Tuning an antibody Fv against a C-type lysozyme inhibitor domain-containing protein

The target, a C-type lysozyme inhibitor domain-containing protein from Bacteroidota: MFASVASAQLSPKGADKDKHGCKGSAGYTFSVIKNDCVRIFEEKIQLKEVDNKKSYISNAAVILSEDGKKAEIFLPSSDGSLVLDKLASKKAVVYKKGQYTLTKNKNAYTLKLANKVVFKS

The starting Fv: VH: QVQLVQSGAEVKKPGASVKVSCKASGYTSTSDIVNWMRQAPGQGLEWMGWIDPLLGKITYADKFQGRVTFTLDTSISTAYMELSRLRSDDTAVYYCARDLTTDTNGYMSKWGQGTLVTVSS VL: DVVMTQSPLSLPVTLGQPASISCRSSQSLLDEYDINELHWYLQKPGQSPQLLIYLASKRAWGVPDRFSGSGSGTDFTLKISRVEAEDVGVYYCMQDLGTQQTFGQGTKLEIK

Here is the predicted structure of the unmutated complex.
Amino acid sequence: MFASVASAQLSPKGADKDKHGCKGSAGYTFSVIKNDCVRIFEEKIQLKEVDNKKSYISNAAVILSEDGKKAEIFLPSSDGSLVLDKLASKKAVVYKKGQYTLTKNKNAYTLKLANKVVFKS
Amino acid sequence: QVQLVQSGAEVKKPGASVKVSCKASGYTSTSDIVNWMRQAPGQGLEWMGWIDPLLGKITYADKFQGRVTFTLDTSISTAYMELSRLRSDDTAVYYCARDLTTDTNGYMSKWGQGTLVTVSS
Amino acid sequence: DVVMTQSPLSLPVTLGQPASISCRSSQSLLDEYDINELHWYLQKPGQSPQLLIYLASKRAWGVPDRFSGSGSGTDFTLKISRVEAEDVGVYYCMQDLGTQQTFGQGTKLEIK
């Protein structure tokens, strides 16, 4: 009886990598923009959750594409990432997908869901 | 591609509740915002609100606040909308729509087939 | 709530001719970054709605280039350069500027 936990929804015990080969137990997740596994806490751009009702503050991370046309966002509760496209704006550097808007003004980043700030640097 | 399959038609009496399901099949995403709309016979579309699985945020349209509840079961890629204290003017086709995060658009880019709810004495 | 007003509500068109649908909002749909939060959907007879145009002027994937969106602020237009039989249906504009989304009343396009 060498079968481990009866977690029918999980991969075999030895397969702790995601579908891109990233070892989640070691803190790795796949970055679409880098096309590689990254550790979120090592990324330069860190955002803190705003208006939390928790005893701790969760972080999000951002990876910008080299040409500056895309922003990849890693949220603390997500298995993957969200890739936002840069939009033309004279007032700020703006990335958007659906209800998510990331703005950069100087070195400050703000992430909104709908029109409410949810994370900022 | 992603398909959204909704539960079947329902007939309800005034004062009852109805719970409509919306299951994603094909490539599943745990990050898509799920919108709910309805369309009374011969009428236009009406937005009821959305639920964001990434951050667990919910927005209800003001008209439905207090009568509608959105929930998710991400383990089976299914969203639910429950409308309580039904009235005859709640007779409509109810739609779910996802802001697909795996597509480039995001803006309710995929819709379910609709669920007819008839409220009659 | 932001009120979305479409005109015309009924639009009979001859095949191969252009069509134009107007959408007006009760307040500007430009967000604080001057991005228009206005989208267009088509509901073909017996079908669920489908996205045509997002952010006023961007075509959704797979939408033919005979469809175009324009306008800014409070006045928006959807144009079809040459109407085809498959374009029959009800066209809706929709705004999602704030936390409350609203649709226009719809414009029924039909072949005369």

The site spans strands and loops, with a polar loop from S77 to S81, a central stretch from K96 to Y100, hydrophobic residues such as L87, V94 and L113, and further lysines at 91, 112 and 116. Antibody residues are marked HC (heavy chain) or LC (light chain) and numbered sequentially along each chain; unmarked residues are the target's. Every structure and effect on binding here is computed, not measured. Each mutant is built on and compared with the best design so far, the incumbent.

HC S109 has no steady contact with the target. Does HC S109V affect binding? It seems to: predicted binding weakens. The valine makes no steady contact either, so the contacts do not explain the loss.

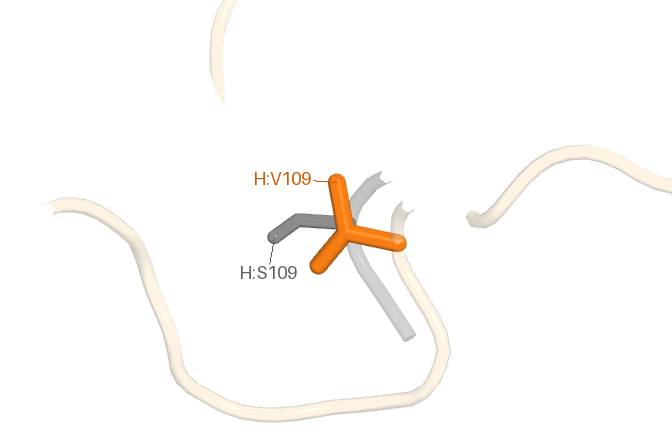
HC S109V, with the old side chain gray and the new one orange; target residues, blue in other close-ups, are too distant to draw. In every panel, a dashed line is a polar contact in that particular model; the text follows the consensus of the predictions, so the two can differ.

HC Y107 rests against G98 and hydrogen-bonds to its backbone. What does HC Y107T do to complex formation? It is predicted to leave it about the same. Threonine only grazes G98 and Q99, but contacts appear elsewhere, including a backbone hydrogen bond from HC L100 to K97, and may compensate. The tyrosine stays.

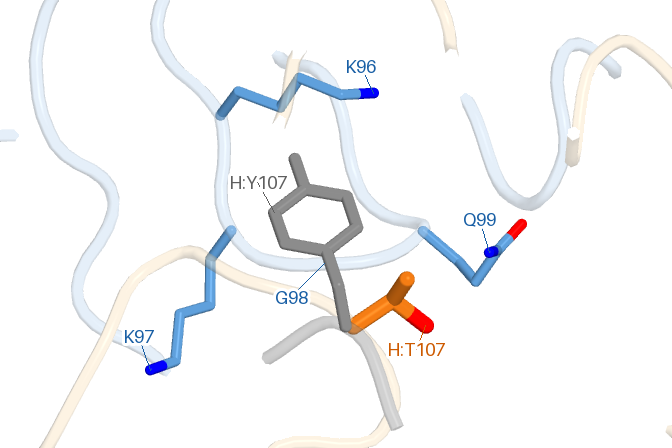
HC Y107T beside K96, K97, G98 and Q99.

How does HC I58T look, at a position with no lasting target contact? Unremarkable, with predicted binding essentially unchanged. Threonine also stays off the target, and a new contact between HC L54 and L82 brings no evident benefit.

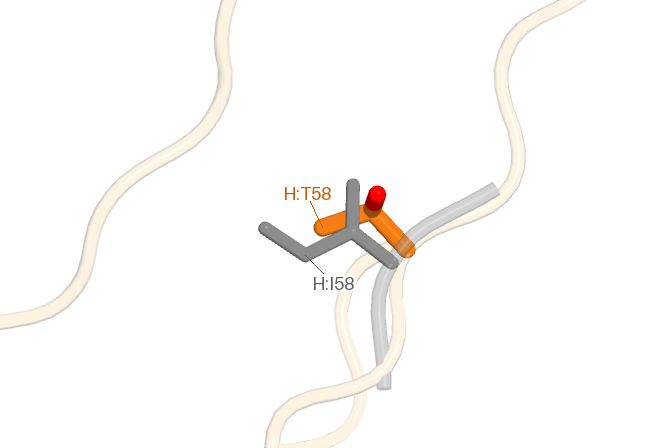
HC I58T, with no target residue near enough to show.

HC T104 brushes D85 and K97. Is complex formation favoured or disfavoured by HC T104W? Disfavoured, in the prediction. Tryptophan merely skims K97. Its bulk may be awkward for this loop, though the contacts offer no clear cause.

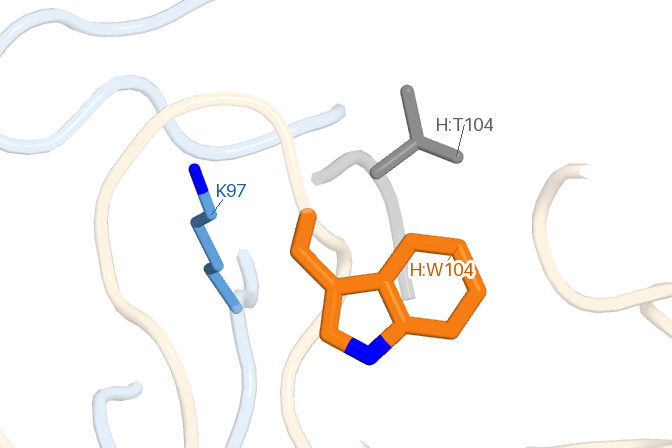
HC T104W beside K97.

Does HC T104E, replacing the same lightly engaged threonine, affect binding? It doesn't appear to in the model. Glutamate lies near K97 without forming a salt bridge, which may be why the added charge earns nothing. The starting design is still the incumbent.

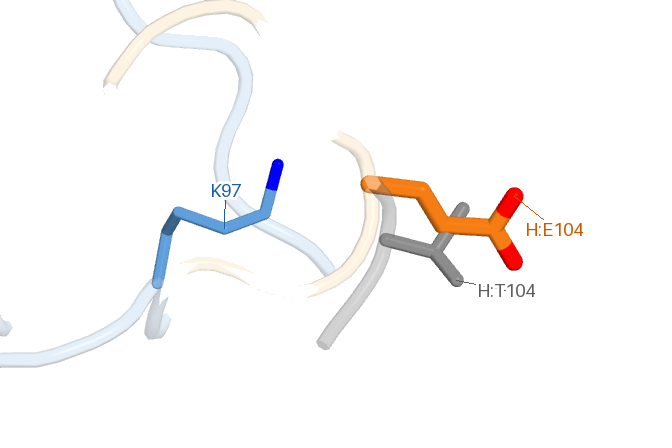
HC T104E beside K97.

HC T30 has no steady partner, HC K57 lies against L113 near the like-charged K53, and HC D99 just reaches Q99. What does HC T30N/K57E/D99E do to complex formation? It is predicted to favour it, and this mutant becomes the incumbent.

HC N30 hydrogen-bonds to the backbone of S77 and D79, and neighbouring HC S29 now bonds to D79. HC E57 keeps the L113 contact and trades a likely repulsion for a salt bridge with K116. HC E99, a methylene longer than aspartate, hydrogen-bonds to both the side chain and backbone of Q99. Each replacement is plausibly helpful, but none can be credited alone.

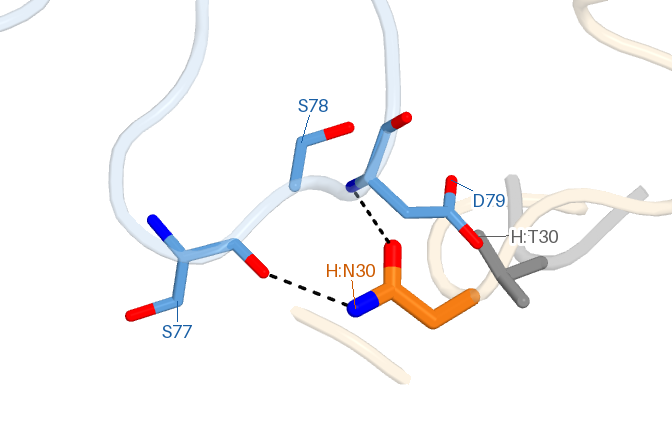
HC T30N beside S77, S78 and D79.

LC D34 sits against K91 and forms a salt bridge with it. How does LC D34N look for binding? Poor; predicted binding deteriorates. Asparagine is similar in size and still touches K91, but the bridge is gone, suggesting that the charge is what matters.

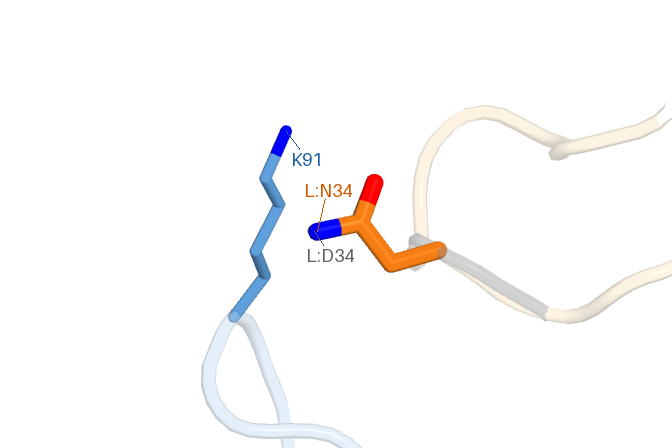
LC D34N beside K91.

LC E32 forms a salt bridge with K112. Is complex formation favoured or disfavoured by LC E32L? Strongly disfavoured, by prediction. The mutant cannot be placed reliably on the target, so its contacts are unknown. Leucine cannot pair with lysine's charge, a likely reason for the loss.

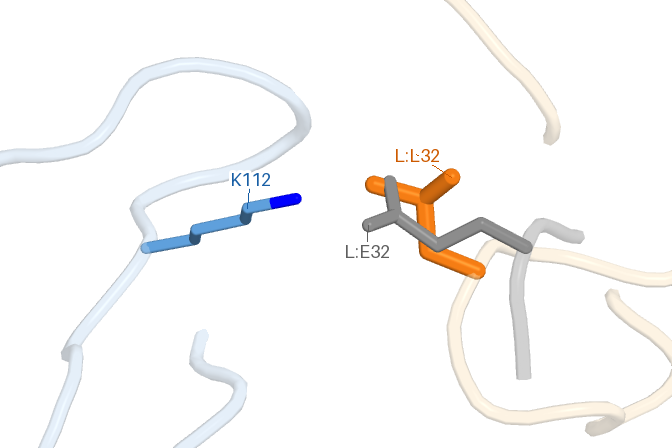
LC E32L laid onto the incumbent's pose, beside K112.

HC D52 hydrogen-bonds to Y100 and touches L113, HC Y107 rests on G98, and LC D34 pairs with K91. Does HC D52K/Y107V with LC D34G affect binding? It seems to: predicted binding weakens greatly. HC K52 keeps only the L113 contact, HC V107 hardly reaches G98, and LC G34 lets go of K91. HC S29 and HC N30 also lose contacts with the polar loop. Given LC D34N, the missing salt bridge probably contributes, but the shares cannot be separated.

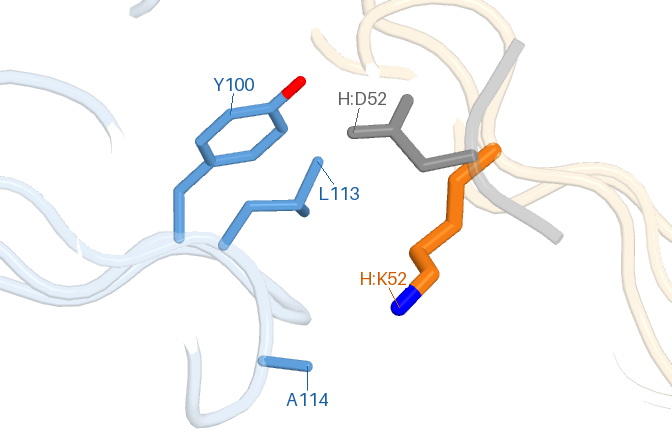
HC D52K beside Y100, L113 and A114.

HC T102 makes only glancing contact with K97. What does HC T102K do to complex formation? Formation is predicted to be favoured, and the replacement is carried forward. Lysine forms a salt bridge with D79, and a backbone hydrogen bond appears between LC G98 and N115. A long, positive side chain seems to suit the acidic loop that threonine does not reach.

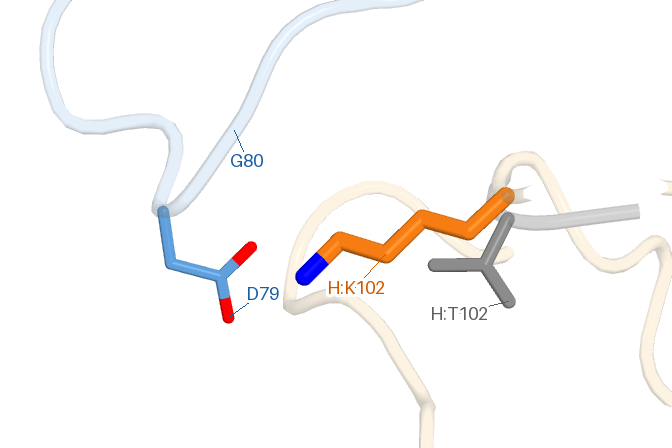
HC T102K beside D79 and G80.

HC Y107 lies on G98, LC D96 hydrogen-bonds to Q99, and LC Q101 grazes Q99. How does HC Y107P with LC D96T/Q101P look? Very poor; modelled binding deteriorates sharply. LC T96 touches Q99 without the hydrogen bond, HC P107 only brushes G98, and LC P101 has no steady partner. Despite new packing by HC I33 and HC W50, hydrogen bonds to S77 and D79 are lost. The prolines may distort the antibody's loops, but no replacement is isolated here.

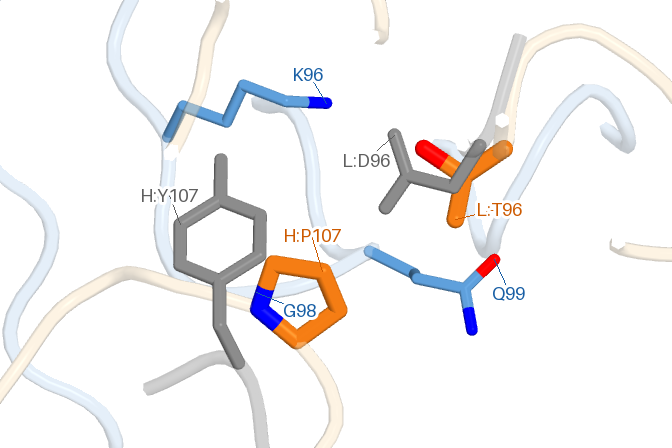
HC Y107P and LC D96T beside K96, G98 and Q99.

HC D52 still hydrogen-bonds to Y100 and leans on L113. Is complex formation favoured or disfavoured by HC D52V? Strongly favoured in the prediction, making this mutant the incumbent.

Valine gives up the hydrogen bond and stays against L113. Y100 now bonds to the backbone of HC S31, while HC S29 and HC N30 shift hydrogen bonds from D79 to S78. Burying a charge beside leucine is costly, so a small hydrophobic residue probably fits better, especially as Y100 finds another partner. This also fits the poor showing of the mutant containing HC D52K, although that one carries other replacements.

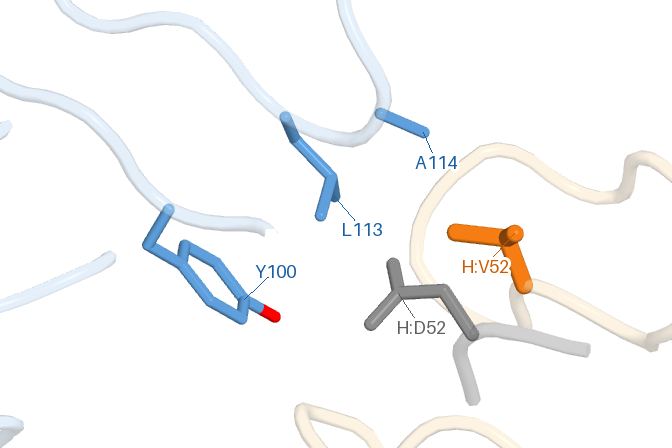
HC D52V beside Y100, L113 and A114.

In this incumbent, HC L54 nestles against Y100 and L113, HC T104 makes a backbone hydrogen bond to K97, and LC E37 forms a salt bridge with K96. Does HC L54T/T104S with LC E37Y affect binding? It seems to: predicted binding is far weaker. HC T54 retains only L113, HC S104 scarcely meets K97, and LC Y37 touches K96 without pairing with its charge. Hydrogen bonds to S78 also disappear. Any of these losses could matter.

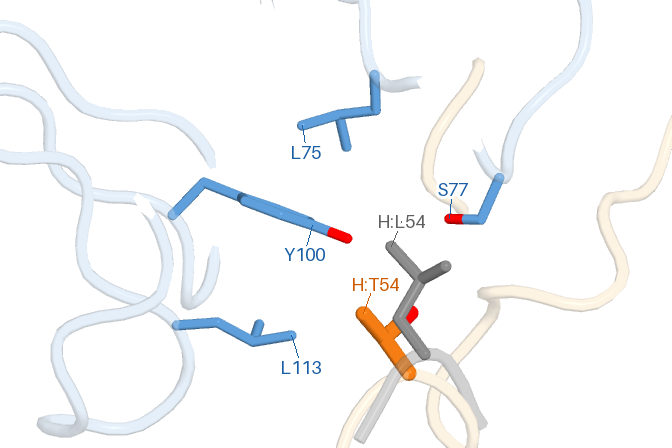
HC L54T beside L75, S77, Y100 and L113.

HC K102 by now hydrogen-bonds to the backbone of D79 and S81. What does HC K102R do to complex formation? It is predicted to leave it essentially unaffected, so lysine stays. Arginine makes the same bonds and adds contact with G80, suggesting that either long, positive donor serves.

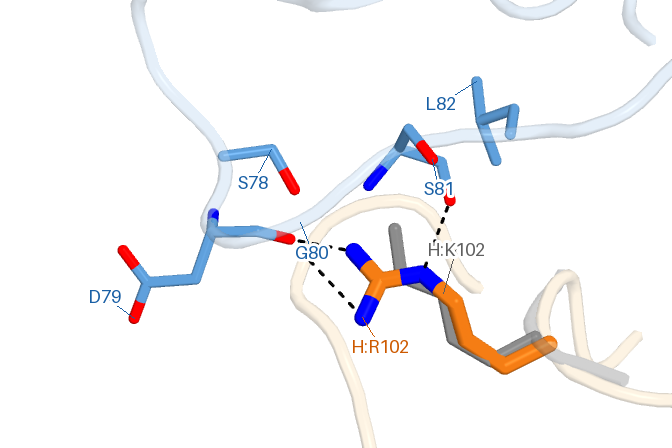
HC K102R beside the stretch from S78 to L82.

The best design carries HC T30N/D52V/K57E/D99E/T102K with an unchanged light chain, and is predicted to bind far better than the start, with a confidently modelled interface.

Its sequence: VH: QVQLVQSGAEVKKPGASVKVSCKASGYTSNSDIVNWMRQAPGQGLEWMGWIVPLLGEITYADKFQGRVTFTLDTSISTAYMELSRLRSDDTAVYYCARELTKDTNGYMSKWGQGTLVTVSS VL: DVVMTQSPLSLPVTLGQPASISCRSSQSLLDEYDINELHWYLQKPGQSPQLLIYLASKRAWGVPDRFSGSGSGTDFTLKISRVEAEDVGVYYCMQDLGTQQTFGQGTKLEIK

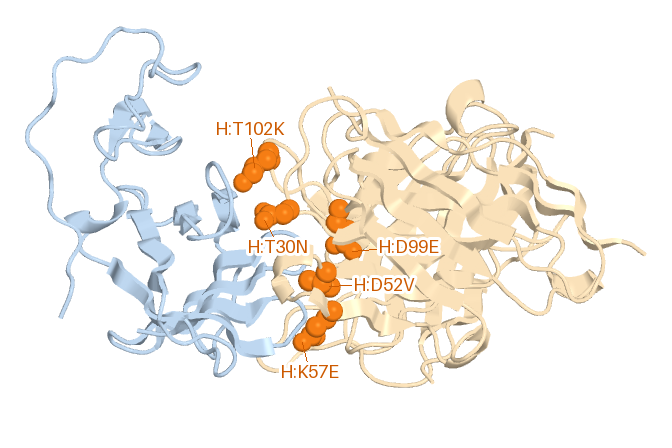
The final complex, with the target pale blue, the antibody pale orange and side chains that differ from the start as orange spheres.

Against this target, the predictions favour acidic side chains that pair with its lysines. Single replacements support LC E32 facing K112 and LC D34 facing K91; LC E37 with K96 and HC E57 with K116 have support only from combined mutants. Around L113 they favour hydrophobic packing, most clearly valine at HC 52, alongside the leucines at HC 54 and HC 55. The polar loop is best met with hydrogen-bond donors: lysine or arginine at HC 102, and probably asparagine at HC 30. In the best model, HC E99 and LC D96 hydrogen-bond to Q99.

The predictions argue against neutralising the paired light-chain acids, keeping a charge at HC 52, or placing tryptophan at HC 104 or valine at HC 109. Less certainly, they also discourage prolines at HC 107 and LC 101.